# A minibinder for a SpoU-type methyltransferase domain

An aspartate lies beside a hydrophobic patch on this target, a SpoU-type tRNA/rRNA methyltransferase domain-containing protein from Planctomycetia. Two helices of a 65-residue minibinder met over it. All structures and effects on binding described here were computed, and none has been tested by experiment.

Target: MLAVPEMRSGVNLSRIMRAAGCLGITQLIVEGNRKADPKISRGAEEHLSIRQCRTLEPVIKKLADDNYPVIGLEQTTGSHNLFTFDFPKKCILLIGHERTGIPELQLKLCDAMVEIPVFGFPDSYNASTAAIMAMYEYCKQHS

Starting binder: QSSRELAHEAINRAWELYRAWLGTDETHAEFVARARRIIERELSPEQREIALAVVERHRKPGEER

Folding the sequences together gives this model.
């Protein structure tokens, strides 16, 4: 299950939805009111179970209370390396905001933190790119 | 070391303890007691609260879906 914060544009959301559709990650929680651009998502949203919400915290908390591990994706010292992180089969992959990362209230709900190594320049990935790479690694482990 | 970095460290230490516990026959109560001792030894007072919250909410397979 993927939890997506409010994106600054529909482009990043649409790319994430297309990749999720291709990867068979069908359950999404999406913060905000943005809609997919079908030219980018290629209709993937028609095969996704999308829950739109105003804020992620109450929805994530209910799932955490229902014994879903929450895995936060954020570039910070002390995070697990994505390449070696062993994903639970049932989990929520929580994506941080593009510029500000995972909000403090959401960080308190996280059970594990994962980062994606950067070997070059620039020293950070775009949020949709990071989300897609993390989804791919999950599917590699569980397909 | 920033407080954000300390929080990530605490969360992930608790996660590592949980994963190690899955390979044992300890009860949840035995796990929490052992994990608490490790956390108190290894982590700062600020980090202990964060790590203990993670440890206490973990459950063995059969409660995951």
């Amino acid at each position: 299950m993927l939890a997506v914060p409010e994106m600054r544009s529909g482009v990043n959301l649409s790319r994430i939805m297309r990749a999720a559709g291709c990867l068979g990650i069908t359950q999404l929680i999406v913060e905000g009111n943005r809609k997919a651009d079908p030219k980018i998502s290629r209709g993937a949203e028609e095969h996704l179970s999308i829950r739109q919400c105003r804020t992620l915290e109450p929805v994530i908390k209910k799932l955490a209370d229902d014994n879903y591990p929450v895995i936060g994706l954020e570039q910070t010292t002390g995070s697990h390396n994505l390449f070696t992180f062993d994903f639970p089969k049932k989990c929520i992959l929580l994506i941080g905001h593009e510029r500000t990362g995972i909000p403090e209230l959401q960080l308190k709900l996280c059970d594990a933190m994962v980062e994606i190594p950067v070997f070059g320049f620039p020293d950070s990935y775009n949020a949709s790119t990071a989300a897609i790479m993390a989804m791919y690694e999950y599917c590699k482990q569980h397909s | 070391q920033s407080s954000r970095e300390l929080a990530h460290e605490a969360i992930n230490r608790a996660w590592e303890l949980y994963r190690a516990w899955l390979g044992t026959d300890e009860t949840h109560a035995e796990f929490v007691a052992r994990a608490r001792r490790i956390i108190e030894r290894e982590l700062s007072p600020e980090q202990r609260e964060i790590a203990l919250a993670v440890v206490e909410r973990h459950r063995k397979p059969g409660e995951e879906r």

The binder's helix 1 ran from the target's acidic E74 and E104 to the patch around P69, I71 and F85. Its helix 3 approached the aspartate, D111. Each variant was built on the best design so far and compared with it. Substitutions always refer to the binder.

## Helix 3 and the central aspartate

The first variant combined H58R and P61A. H58 had packed against target D111, while P61 had no steady contact. The modelled interface improved, and both substitutions were kept. R58 formed a salt bridge with target D111, hydrogen-bonded to N67 and packed on P69, while A61 rested on N67. Arginine's charge and reach probably suited the aspartate, though removing a helical proline may also have helped.

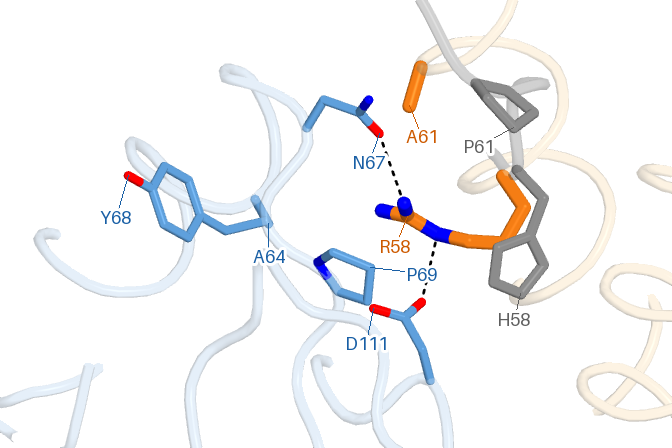
H58R and P61A near target N67, P69 and D111, with old side chains gray, new ones orange and target residues blue. Only one of the repeated predictions is pictured each time, with dashes for its possible hydrogen bonds; a bond that most other predictions lack is treated as absent in the text.

## Along helix 1

H8R and W15R replaced a histidine hydrogen-bonded to target E74 and a tryptophan packed on the hydrophobic patch. The variant ranked far worse, and the preceding design stood. No reliable binding pose emerged. Arginine probably matched the patch poorly, although H8R could also have been responsible.

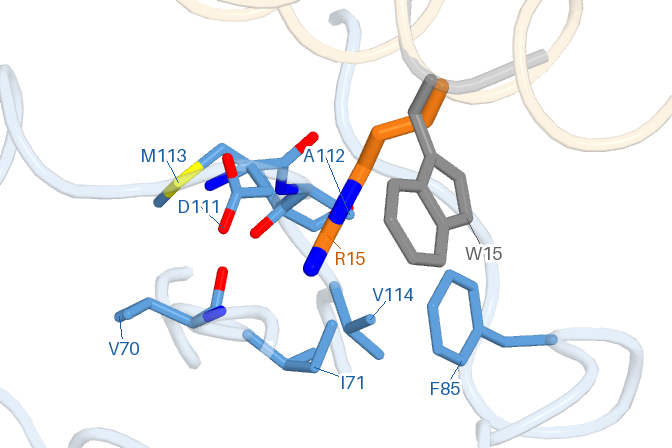
W15R, laid onto the earlier design's pose, near target I71, F85 and A112.

R4H came with R58T. R4 had formed salt bridges with target E74 and E104 and a hydrogen bond to the I102 backbone; R58 had paired with D111. The modelled interface deteriorated, and neither was retained. H4 hydrogen-bonded to target E74, and T58 only grazed D111. Small gains elsewhere apparently did not make up for the lost salt bridges.

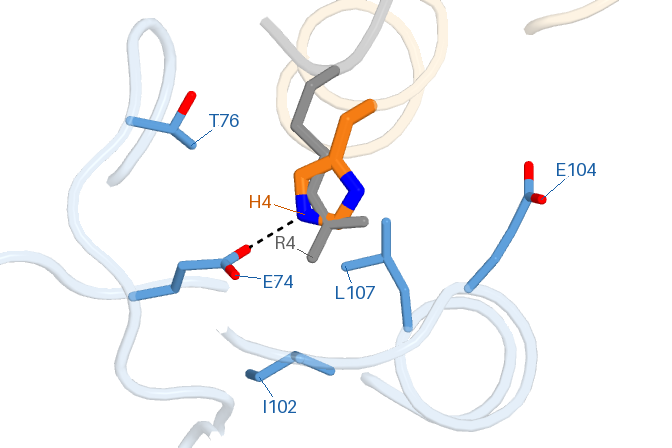
R4H beside target E74, I102 and E104.

R4K altered the same arginine, while N12W replaced an asparagine hydrogen-bonded to the backbone of target G78 and M113. This pair ranked far worse and was dropped. Its placement was uncertain. Lysine offers fewer hydrogen-bond donors than arginine, and tryptophan may have been too bulky for the asparagine's place.

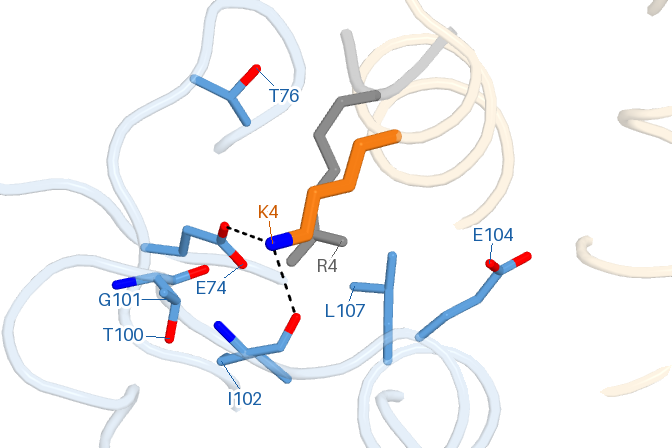
R4K near target E74, I102 and E104.

## The margins and the helix 3 contacts

L6A, G62A and R65Q changed residues with no steady target contact. The variant ranked better and became the best design so far. Q65 brushed target N67, and binder I11 gained packing on target C110. These contacts explain little, but alanine in place of glycine may have steadied helix 3.

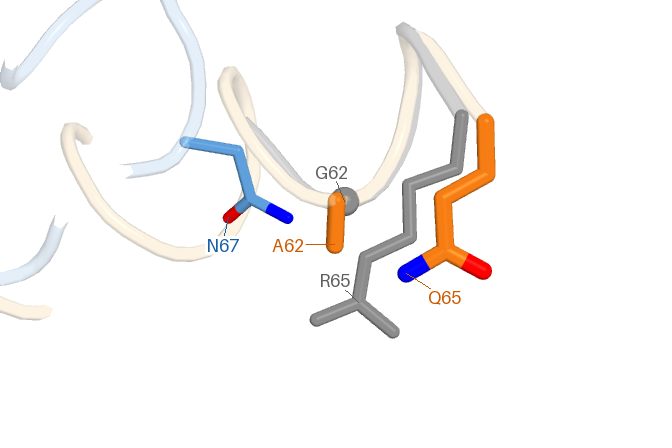
R65Q and G62A near target N67.

E9M was paired with R57D. E9 had only grazed target G78, whereas R57 had formed a salt bridge with D111 and hydrogen bonds to the K108 and C110 backbone. The result ranked far worse and was discarded. No dependable pose was found, plausibly because the new aspartate faced another negative charge and could not donate those hydrogen bonds.

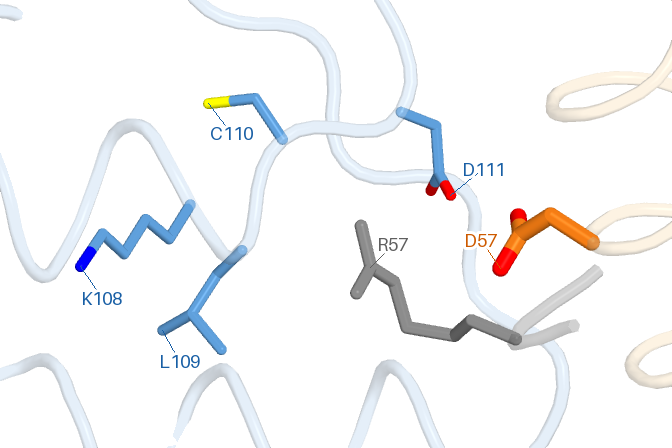
R57D beside target K108, C110 and D111.

In the variant with A7F and R37K, the old alanine had lightly touched target L107, and R37 had lain away from the interface on helix 2. The modelled interface deteriorated sharply, so both were rejected. F7 packed on target L107 and K108, but binder I11 lost its contact with L107. The ring may have displaced existing packing.

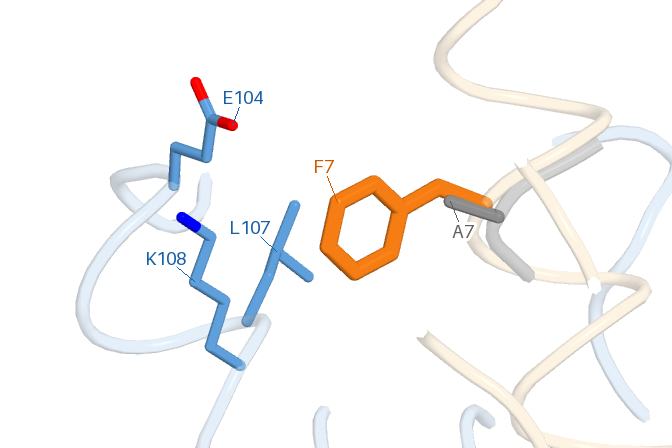
A7F near target E104, L107 and K108.

## The charged flanks

R4K, E16Y and R58E were introduced together. R4 had engaged the target's glutamates, E16 had packed on target H80, and R58 had paired with D111. The variant ranked far worse and went no further. It could not be placed with confidence. Repulsion between E58 and target D111 was one plausible cause among several.

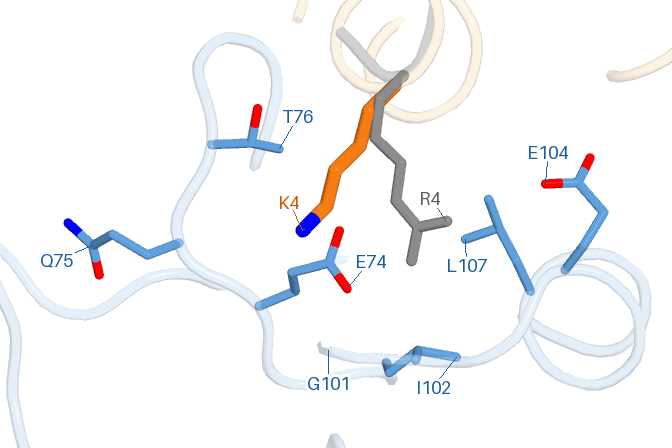
R4K, laid onto the earlier design's pose, near target E74 and E104.

R4A and E9Q replaced the arginine between target E74 and E104 and the glutamate that grazed G78. This design ranked worse and was set aside. A4 merely brushed target T76, while Q9 touched G78 as lightly as before. Losing the salt bridges was the likelier explanation.

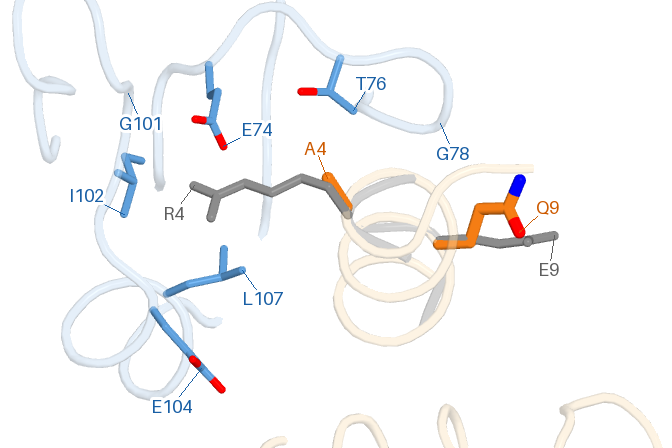
R4A and E9Q near target E74, T76, G78 and E104.

E16V and A61S changed residues packed on target H80 and N67, respectively. The modelled interface deteriorated, and the pair was not adopted. V16 scarcely reached H80, and S61 had no steady contact. Both new residues also favor helices less than those they replaced, which may have added to the cost.

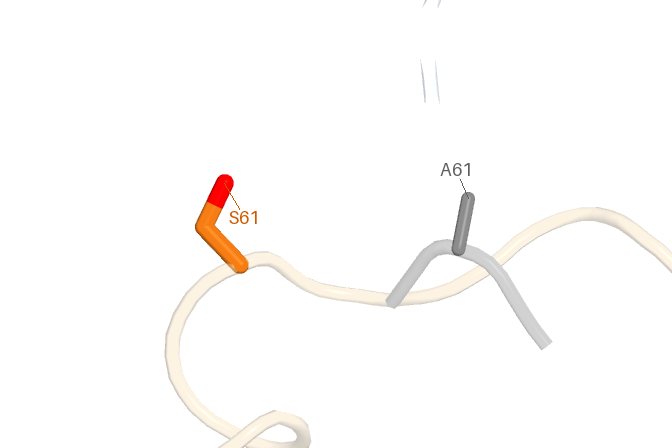
A61S, with the earlier binder laid onto the new pose and no target residue close enough to be drawn.

R4M, W15F and R58K altered the contacts with the target's glutamates, hydrophobic patch and D111 at once. The variant ranked far worse, leaving the best design so far unchanged. There was no trustworthy pose. Methionine removed a charge, phenylalanine offered a smaller ring and lysine fewer hydrogen-bond donors, but their effects could not be separated.

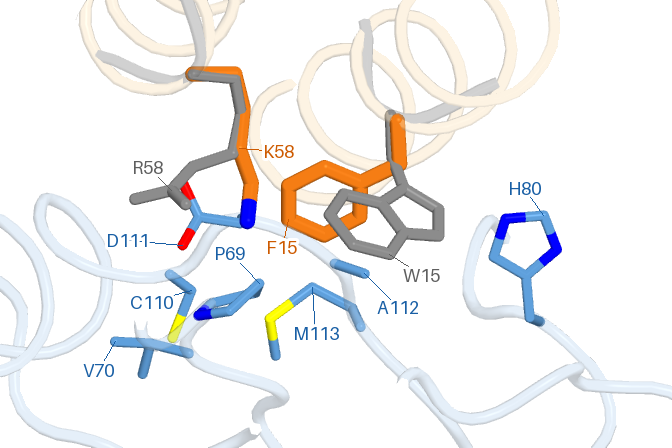
W15F and R58K, laid onto the earlier design's pose, near target P69, D111 and A112.

E16D shortened the side chain packed on target H80, and E64R replaced a residue without steady contact. Here the modelled interface improved, and both were carried forward. D16 hydrogen-bonded to H80, and R64 to the backbone of target D65. The shorter acid may have met the histidine at a better angle, and arginine may have suited the acidic surroundings of D65. Either could explain the gain.

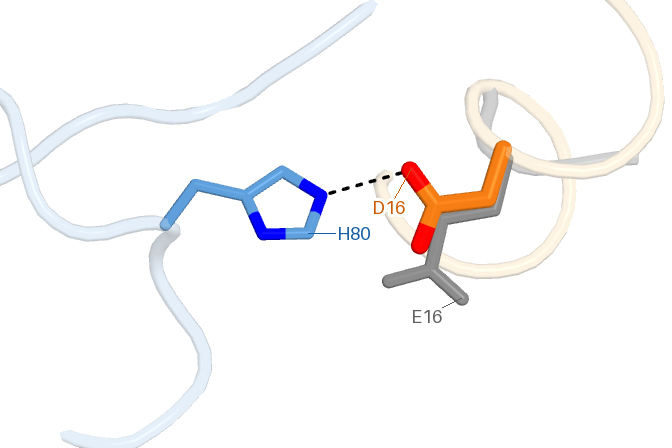
E16D beside target H80.

## Packing around D111

R19F and V54H replaced an arginine by then only skimming target D86, F87 and P88, and a valine packed on D111. The pair ranked far worse and was abandoned. F19 packed on target D86, while H54 barely reached C110 and D111. Binder I11, W15 and R58 each lost packing, suggesting that the new rings disturbed the wider fit.

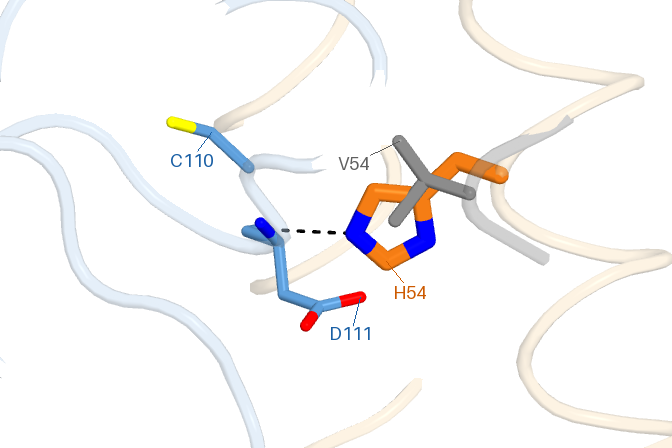
V54H near target C110 and D111.

R58Y and R64M removed the arginines that engaged target D111 and the D65 backbone. The modelled interface deteriorated greatly, and the arginines stayed. Y58 hydrogen-bonded to the backbone of target D111, and M64 packed on N67. These neutral contacts seemed poor replacements for positive charge on an acidic surface.

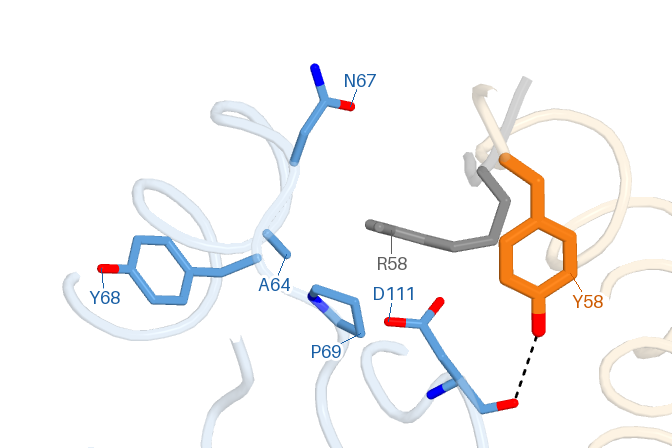
R58Y near target N67, P69 and D111.

## The loops around G78 and N67

N12Q lengthened the asparagine bonded to the backbone of target G78 and M113, while A61I enlarged the alanine on N67. The variant ranked far worse and was not kept. Q12 hydrogen-bonded to target H80 and the M113 backbone but no longer to G78; I61 still packed on N67. Binder E5 and W15 lost contacts, so extra bulk at either position may have shifted the binder.

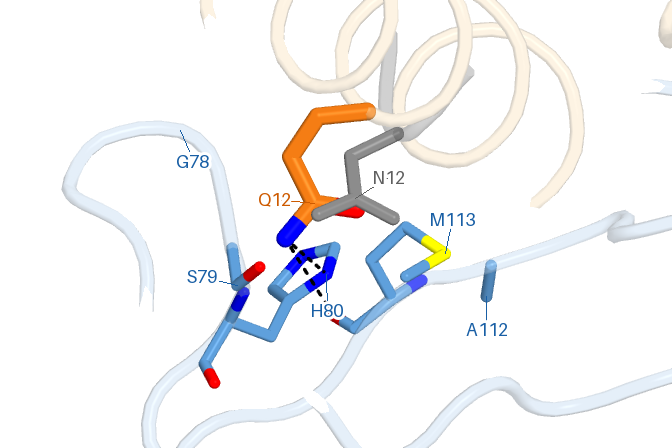
N12Q near target G78, H80 and M113.

N12V was then combined with A61I, changing the same backbone-bonded asparagine and the alanine on target N67. It too ranked far worse and was rejected. V12 packed on target S79 and H80 without hydrogen bonding, and binder H8 lost its bond to target E74. Because both variants carried I61, position 12 could not take the blame alone.

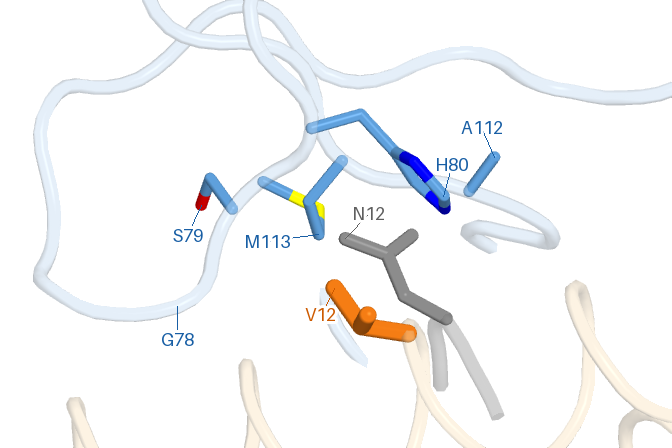
N12V near target G78, S79, H80 and M113.

E9Q and Q65R changed the glutamate grazing target G78 and a glutamine that had come to pack on N67. This combination ranked worse, so the earlier residues remained. Q9 still grazed G78, and R65 touched N67 only lightly. The looser packing may have mattered, though a cost from E9Q could not be excluded.

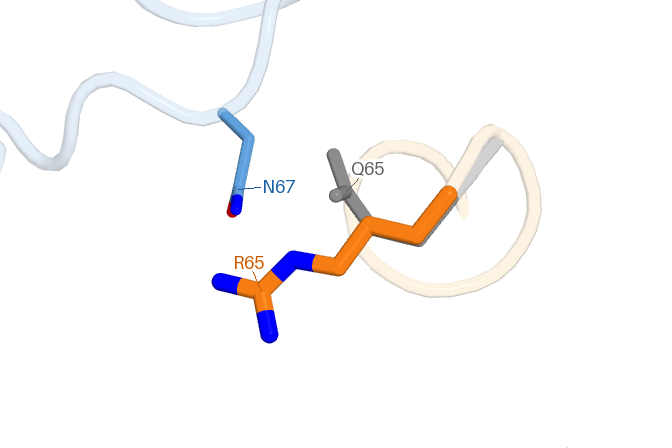
Q65R beside target N67.

E5D shortened the glutamate packed on target T76 and T77, and N12L replaced the asparagine bonded to the G78 and M113 backbone. The modelled interface deteriorated severely, and neither was kept. D5 hardly reached the threonines, while L12 packed on target S79 and H80. Leucine resembles asparagine in size but lacks its amide, so the lost hydrogen bonds probably contributed.

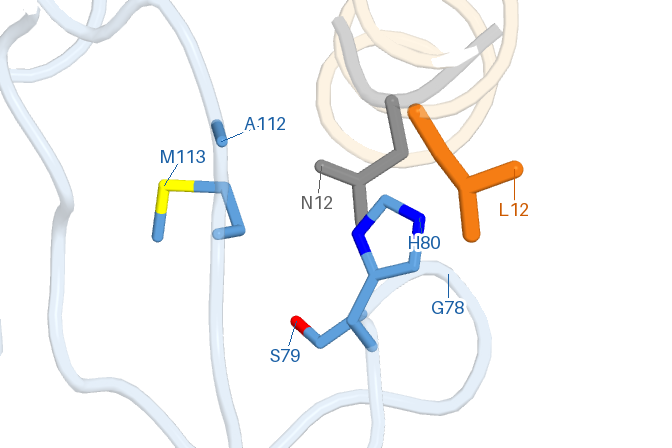
N12L near target G78, S79, H80 and M113.

## The whole interface

The best design overall carried L6A, E16D, H58R, P61A, G62A, E64R and R65Q. It ranked far better than the start, with a confidently predicted interface.

Final binder: QSSREAAHEAINRAWDLYRAWLGTDETHAEFVARARRIIERELSPEQREIALAVVERRRKAAERQ

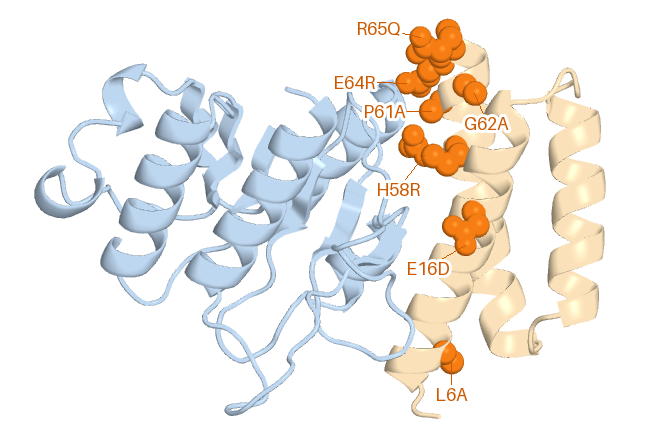
The final complex, with the target pale blue, the binder pale orange and side chains that differ from the start as orange spheres.

Since substitutions always came in groups, the preferences at individual positions remain inferences. On binder helix 1, the predictions favor R4 between target E74 and E104, H8 hydrogen-bonded to E74, and N12, whose short amide met the backbone of G78 and M113. Hydrophobic I11 and the broad ring of W15 supplied the central packing, with D16 reaching target H80.

On binder helix 3, they favor arginines at 57 and 58 around target D111, a compact valine at 54, alanines at 61 and 62, and R64 and Q65 toward the target's D65–N67 region. They disfavor acids facing D111, loss of the arginine salt bridges, a charged replacement for W15, and larger side chains at binder positions 7, 12, 54 and 61, where added bulk tended to coincide with lost contacts elsewhere.